# Side-chain substitutions in a minibinder for bacterial peptidase M52

Target, peptidase M52: MTAGVVIIGMGNPLLSDDGVGIAVARAVAERLRHRKDLELLELHTGGIRLMEAMAGYRQAVVVDAMLSGAPAGTVKRFNATDFVTTKNTFSSHDTDFATAYDLGRLVGVPLPELVSFWGIEALEIDLFGERFSDGVAAALPGAVNRIVDEIVNGRAA

Starting minibinder, 94 residues: MLKDFLKWLLGNPDAPEEEFFEKLSPLVPKEYHKFVKNFIKESLKKGFSYSSIFYQLLYKLYEKGVLSEEELKEYVKVYNQMAGKKSHLYKYFQ

Predicted complex (target, then binder):
Amino acid sequence: MTAGVVIIGMGNPLLSDDGVGIAVARAVAERLRHRKDLELLELHTGGIRLMEAMAGYRQAVVVDAMLSGAPAGTVKRFNATDFVTTKNTFSSHDTDFATAYDLGRLVGVPLPELVSFWGIEALEIDLFGERFSDGVAAALPGAVNRIVDEIVNGRAA
Amino acid sequence: MLKDFLKWLLGNPDAPEEEFFEKLSPLVPKEYHKFVKNFIKESLKKGFSYSSIFYQLLYKLYEKGVLSEEELKEYVKVYNQMAGKKSHLYKYFQ
């Protein structure tokens, strides 16, 4: 079992705000490049693939775009248990991941006990382009700071 | 029967949806076949591979009481043993 942290950016960087999770994850990894126990992964799908990607790490931090109806650029943090018990506002990926996580734990996959999700409210996710909307772009520095703080200080648990 | 299905699954990632169900159906009681067909169809719309669909389906059948916890664990173990390095989880089921 790896004793490290994995940062997982979700989405597609070629689809405007749908790339925000990957962009934030990359920025976090760059800020923490001195840490030898930290790895960056980039995924396009959740569910089983997301569960597989975090297997063997002590901590997983997942960053993704969300479409919850909040103002674009809103940043929210969720624990993995929030999806299992509350059916929270995170995307349809939340339901598929909750099932995958429960399966993995049941069958003995060594999954991290600390799994956090960071959602960044998107305005546009279907339009081809690498630029973020203004609200999303404005939210990036704060999101990066909060995630770095969580990894370094263990806050927001 | 399980190993024959798994051998097919690992060798046929691009098979037609109807063939996937045909190969899977002997492992599932008939009263759940409509559920399984719908689950496969909806999962393919989401872009999941047959391997991912199989994993999720196993857990759903476990929740419905069709598979015991022991059967679920055995199926996952055998799958990962047969998949080898094709599965990201292989090393946890040796």

The site centred on two helical stretches of the target, one bearing Ile48, Arg49, Met51 and Glu52, the other Thr99, Asp102, Leu103, Leu106 and Val107. Nearby target loops supplied Thr95, Asp96, Val109 and Pro110. The binder faced this largely nonpolar surface mainly with its fourth and fifth helices and C-terminal loop.

All structures and outcomes here were predicted by computation, and real binding may differ. Each step was compared with the parent sequence, meaning the best design up to that point.

## N80Y + H88P

Predicted affinity increased with N80Y + H88P, and both substitutions entered the parent sequence. In helix 5, Asn80 had made no steady contact, whereas Tyr80 lay against target Glu52 and hydrogen-bonded to it. Loop residue 88 touched Glu52 as either histidine or proline. The longer reach of tyrosine plausibly helped, though the pairing left the credit unassigned.

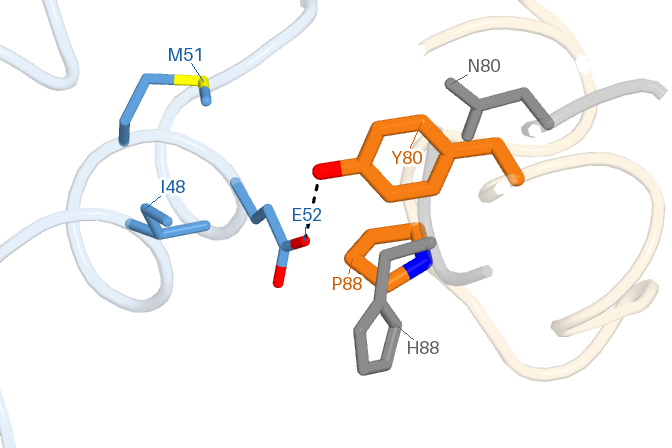
N80Y + H88P near target Ile48, Met51 and Glu52, with old side chains gray, new ones orange and target residues blue. In every panel, a dashed line is a polar contact in that particular model; a bond that most other predictions lack is treated as absent in the text.

## S51F + Q56N

S51F + Q56N left predicted affinity about the same and was not kept. In helix 4, Phe51 reached target Ile48 and Arg49, where serine had lacked a steady partner. Asn56 hydrogen-bonded to target Asp96, which glutamine had rested against. The added contacts brought no evident benefit.

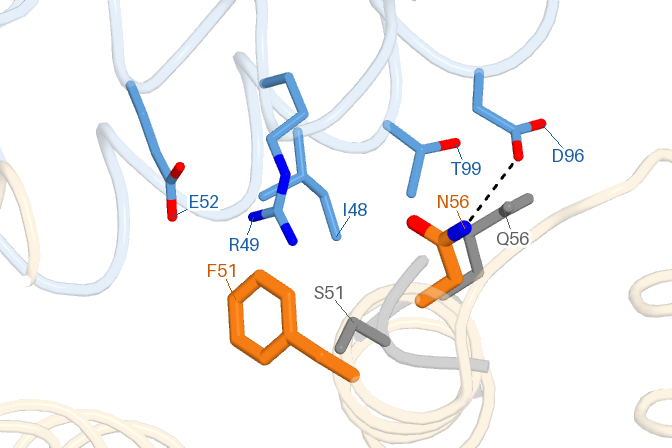
S51F + Q56N beside target Ile48, Arg49 and Asp96.

## F48I + E69I

F48I + E69I increased predicted affinity and was carried forward. In the binder's loop, Ile48 only grazed target Asp96, against which Phe48 had lain. In helix 5, position 69 kept its contact with target Leu106. Either removing a ring from beside a carboxylate or giving leucine a nonpolar neighbour could explain the gain.

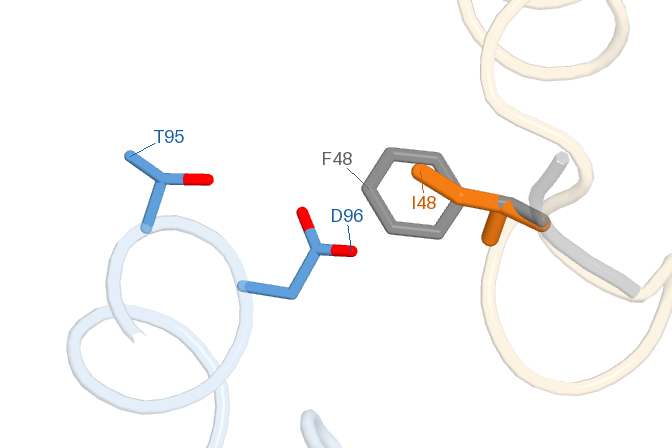
F48I beside target Thr95 and Asp96.

## K73F + P88R

Predicted affinity decreased sharply with K73F + P88R, so the parent sequence stood. Position 73 in helix 5 still met target Val107. Arg88 exchanged proline's packing against target Glu52 for hydrogen bonds to the target backbone at Glu52, Ala53 and Ala55. These contacts did not explain the loss.

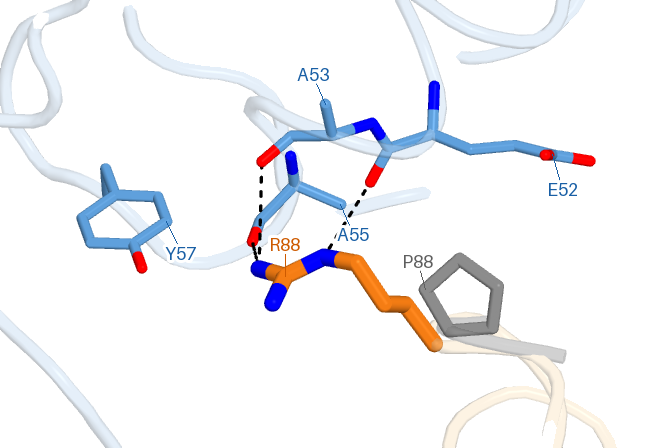
P88R beside target Glu52, Ala53 and Ala55.

## K73Y + Y92Q

K73Y + Y92Q caused a large decrease in predicted affinity and was dropped. Binder Lys73 and Tyr92 had touched target Val107 and Pro110, respectively, but the variant could not be placed reliably. An aromatic residue at 73 may have been unfavourable, although neither ring was tried alone.

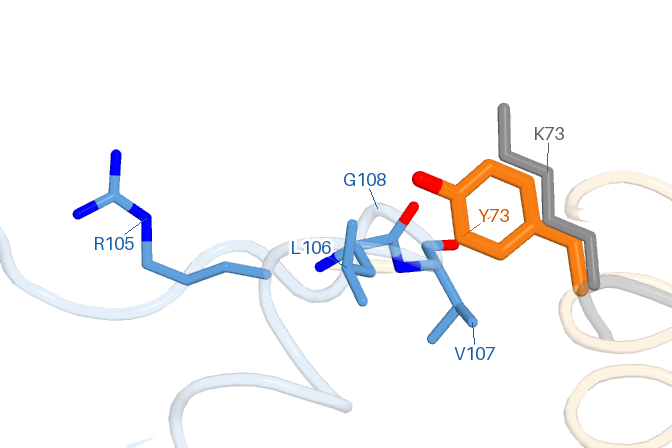
K73Y, overlaid on the parent's pose, near target Leu106 and Val107.

## L72V

With L72V, predicted affinity was essentially unchanged, and leucine stayed. From helix 5, Leu72 had pressed against target Leu103 and Val107, while the shorter valine only brushed these and Leu106. Close packing here appeared dispensable.

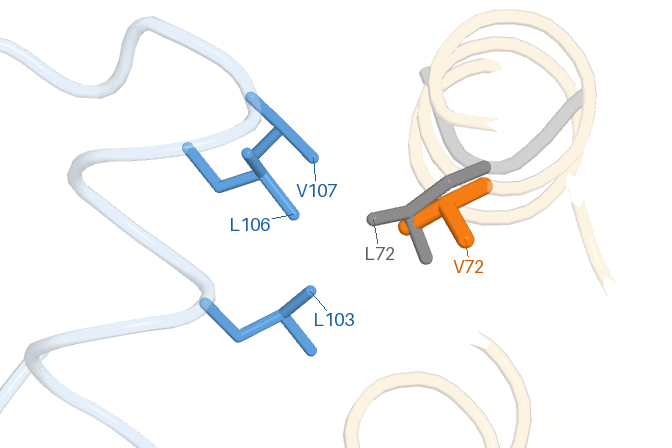
L72V facing target Leu103, Leu106 and Val107.

## Y55L

Y55L greatly increased predicted affinity and joined the parent sequence. In helix 4, Tyr55 had touched target Ile48 and Leu103, and leucine retained only the former. Elsewhere, binder Ile48 gained contact with target Thr95, and binder Gln56 with target Ile48. A smaller aliphatic side chain, with no hydroxyl to accommodate, probably suited this nonpolar patch and let its neighbours settle closer.

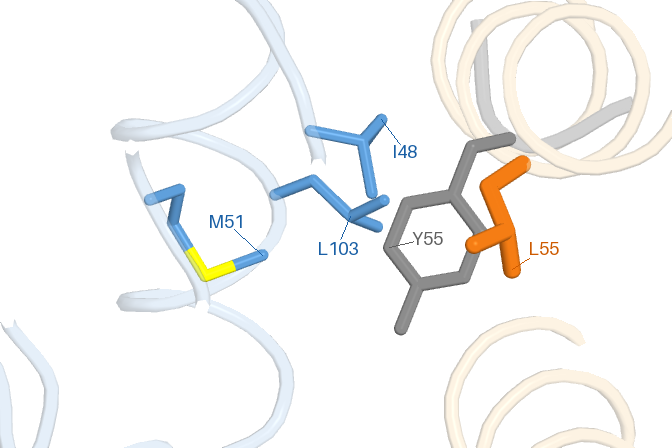
Y55L among target Ile48, Met51 and Leu103.

## V76W

A large decrease in predicted affinity followed V76W, which was discarded. Val76 in helix 5 had touched only target Val107, whereas the indole also reached target Ile48, Met51 and Leu103. However, binder Ile48 lost target Thr95, and binder Phe93 lost Val107. The bulky ring may have wedged the surfaces apart.

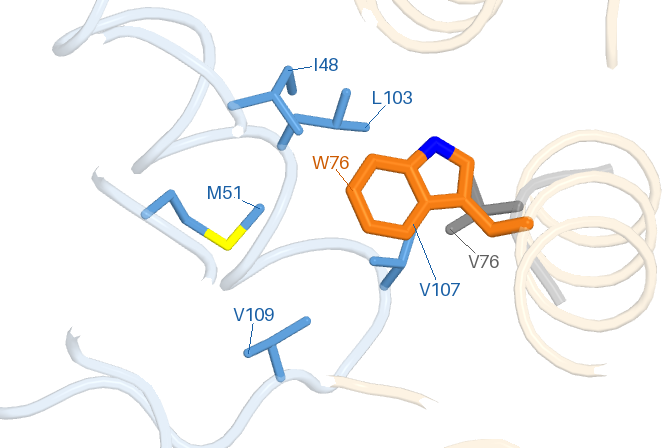
V76W among target Ile48, Met51, Leu103 and Val107.

## S49M + Y80G

S49M + Y80G decreased predicted affinity steeply and was not retained. Loop residue Met49 leaned on target Arg49, which serine had scarcely reached, but Gly80 gave up both packing and hydrogen bonding with target Glu52. Binder Ser87 bonded to Glu52 instead. Losing the tyrosine was a likely cost, perhaps compounded by glycine's tendency to destabilise helices.

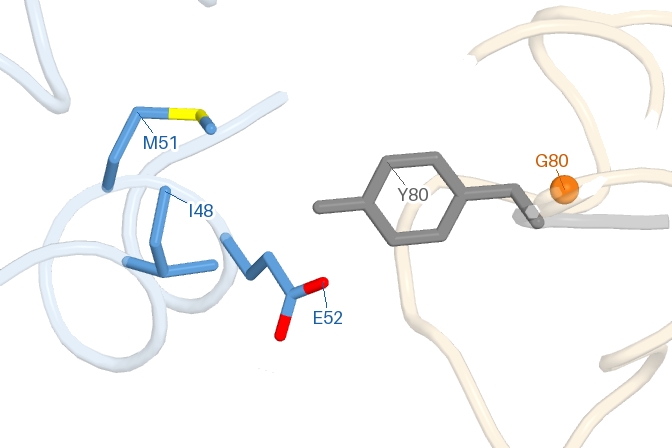
Y80G near target Ile48, Met51 and Glu52.

## L55W

Predicted affinity decreased greatly with L55W, and Leu55 remained. Tryptophan kept target Ile48 and added Met51 and Leu103, yet the neighbouring contacts gained with Y55L disappeared, as did that between binder Phe93 and target Val107. Both aromatic residues at 55 thus reached further than leucine and fared worse, suggesting limited room.

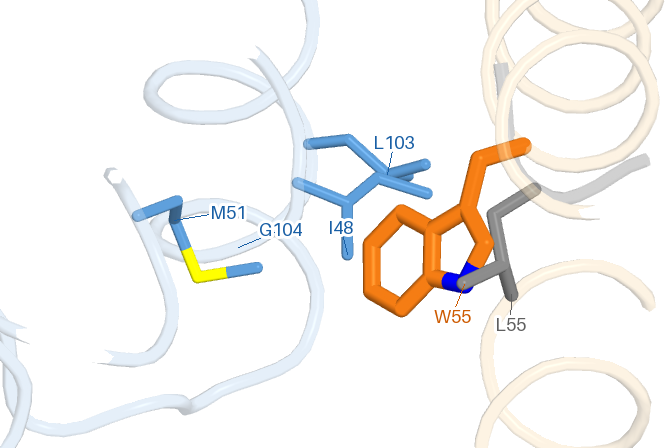
L55W among target Ile48, Met51 and Leu103.

## L72M + L89G

L72M + L89G decreased predicted affinity and was set aside. Met72 held target Leu103 and traded Val107 for Leu106. Gly89 lost the loop leucine's contacts with target Met51, Glu52 and Val109. Since position 72 had tolerated valine, the missing side chain at 89 seemed the likelier cause.

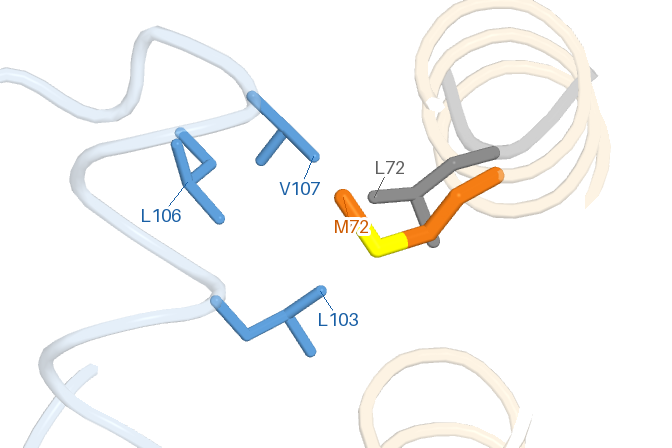
L72M facing target Leu103, Leu106 and Val107.

## Y59W + Y80Q

Y59W + Y80Q brought a large decrease in predicted affinity, leaving the parent sequence in place. Tyr59 in helix 4 had spanned target Thr99, Asp102, Leu103 and Leu106, while Tyr80 had engaged target Glu52. No dependable binding geometry emerged for the variant, so crowding at 59 and loss of the ring at 80 remained only possibilities.

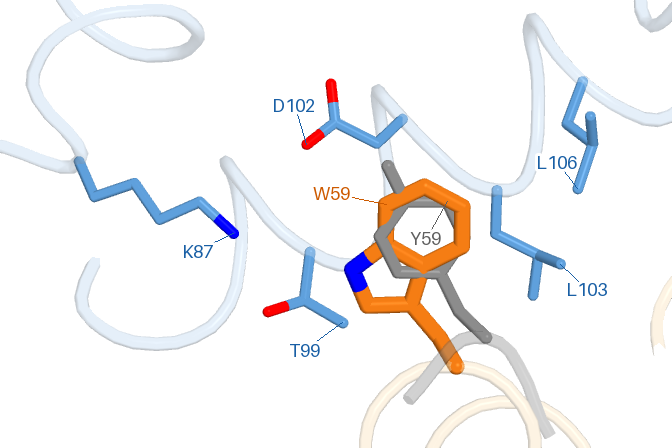
Y59W near target Thr99, Asp102, Leu103 and Leu106.

## Y59Q + L72V

Predicted affinity held roughly level with Y59Q + L72V, which was not adopted. Gln59 retained target Thr99, Asp102 and Leu103, and hydrogen-bonded to the Leu103 backbone. It lost target Leu106, to which Val72 shifted. A new hydrogen bond from binder Lys60 to target Thr99 may have helped offset the missing ring.

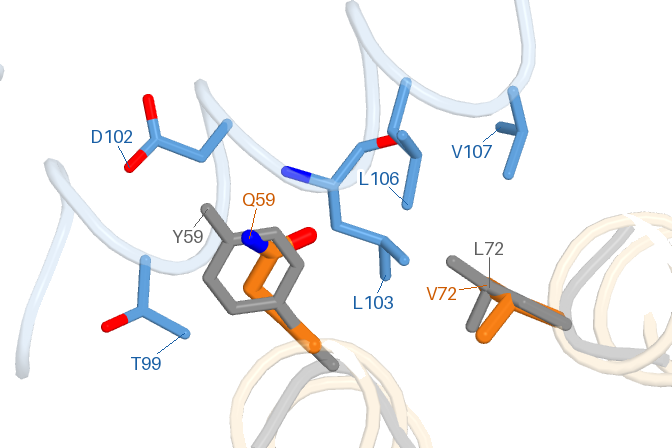
Y59Q + L72V along target Thr99, Asp102, Leu103 and Leu106.

## Y62I + Y92L

With Y62I + Y92L, predicted affinity decreased, and neither was kept. In helix 4, Ile62 failed to reach target Leu106 as tyrosine had, and binder Ile69 lost that contact too, though Leu72 gained it. Leu92 kept target Pro110 and added Val109, which binder Phe93 relinquished. Thinner coverage of Leu106 or a rearranged loop could have been responsible.

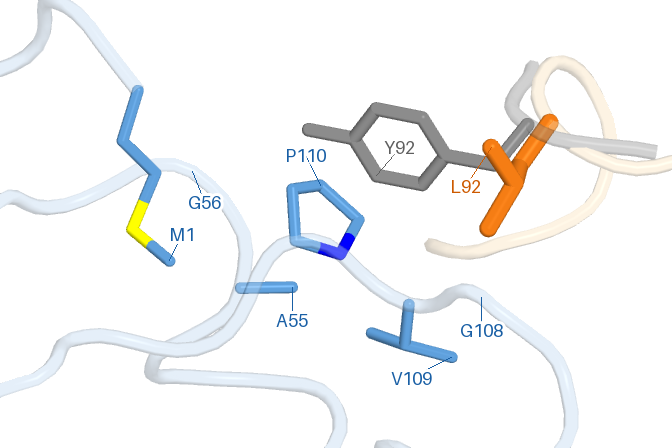
Y92L near target Ala55, Val109 and Pro110.

## V76F + Y80R

V76F + Y80R sharply decreased predicted affinity and was rejected. Phe76 still touched target Val107, but binder Leu72 and Lys73 no longer did. Arg80 found no steady partner in place of tyrosine's hold on target Glu52, despite its complementary charge. Both excess bulk at 76 and the loss of Tyr80 plausibly contributed.

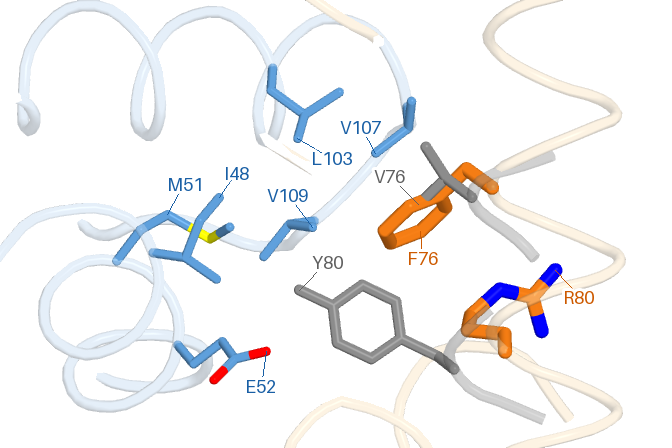
V76F + Y80R near target Met51, Glu52 and Val107.

## S52T + Y92Q

Predicted affinity decreased with S52T + Y92Q, and the parent sequence was retained. Position 52 in helix 4 still met target Ile48, and position 92 still met target Pro110, so the contacts gave no clear explanation. Aromatic rings often stack well on proline, and glutamine may have been a poorer partner.

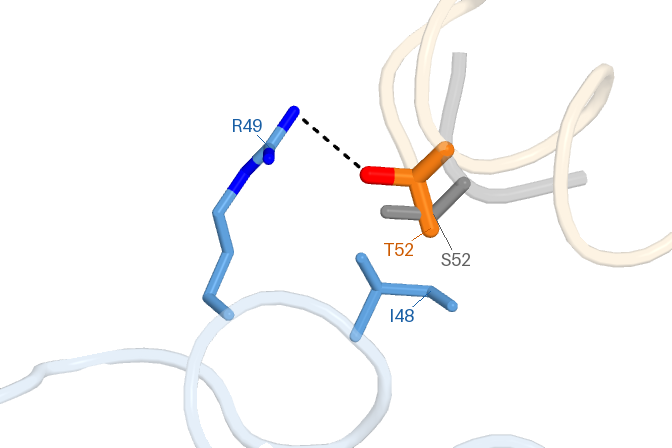
S52T beside target Ile48 and Arg49.

## L89F + F93L

The exchange L89F + F93L decreased predicted affinity and went no further. Phe89 kept target Val109 but lost Met51 and Glu52, while Leu93 lost phenylalanine's contacts with target Val107 and Val109. The loop's composition was unchanged, which suggested that shape at each position mattered beyond overall hydrophobicity.

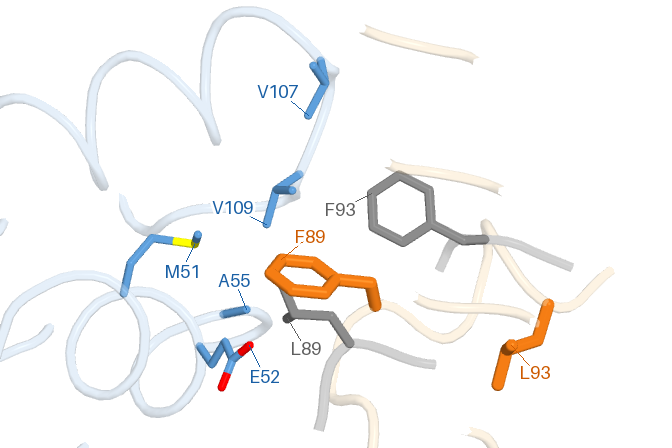
L89F + F93L near target Met51, Glu52, Val107 and Val109.

## Y59F + L72V

Y59F + L72V made no appreciable difference to predicted affinity and was not kept. Phe59 preserved tyrosine's contacts with target Thr99, Asp102, Leu103 and Leu106, while Val72 moved from target Leu103 and Val107 to Leu106. The hydroxyl at 59 appeared unnecessary.

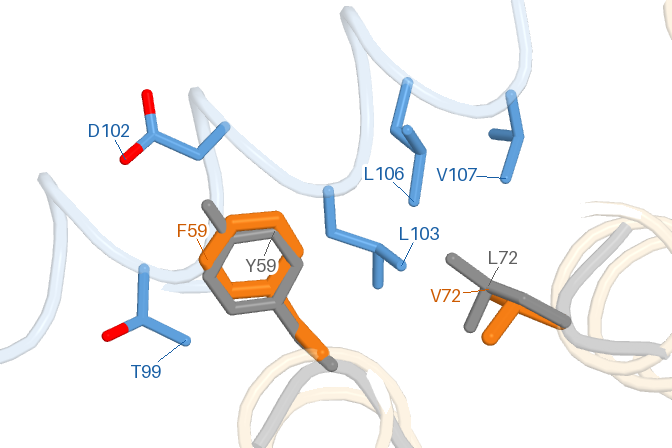
Y59F + L72V along target Thr99, Asp102, Leu103 and Leu106.

## The resulting design

The best design carried F48I + Y55L + E69I + N80Y + H88P. Its predicted affinity was far above that of the start, and its interface was modelled with confidence.

Final sequence: MLKDFLKWLLGNPDAPEEEFFEKLSPLVPKEYHKFVKNFIKESLKKGISYSSIFLQLLYKLYEKGVLSIEELKEYVKVYYQMAGKKSPLYKYFQ

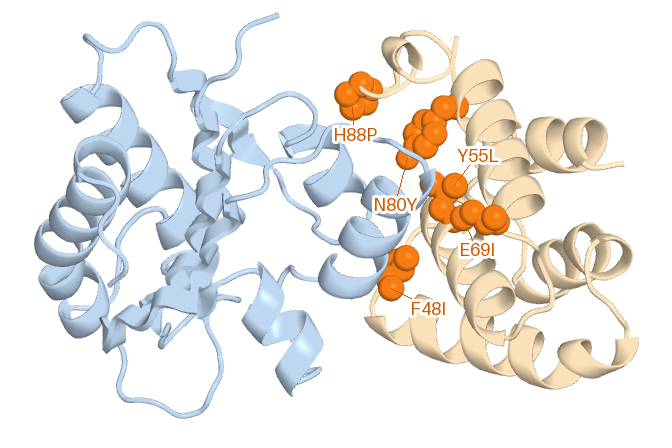
The final complex, with the target pale blue, the binder pale orange and side chains that differ from the start as orange spheres.

## What the predictions favoured

The predictions favoured compact aliphatic side chains at the centre, with binder Leu55 against target Ile48 and Val76 against target Val107. Tyrosine was preferred at binder position 80, offering target Glu52 both a ring and a hydrogen bond, although it was only ever changed alongside another residue.

Paired substitutions also supported binder Leu89, Tyr92 and Phe93 over target Met51, Val107, Val109 and Pro110, and binder Tyr62 and Ile69 around target Leu106. Isoleucine at binder position 48 and proline at 88 each belonged to a favourable pair. Binder positions 59 and 72 were more permissive, accepting phenylalanine or glutamine at 59 alongside valine at 72.

The clearest thing to avoid was aromatic bulk at 55 or 76, where tryptophan touched more of the target yet greatly decreased predicted affinity. Variants with a ring at 73 or glycine at 80 or 89 were also disfavoured.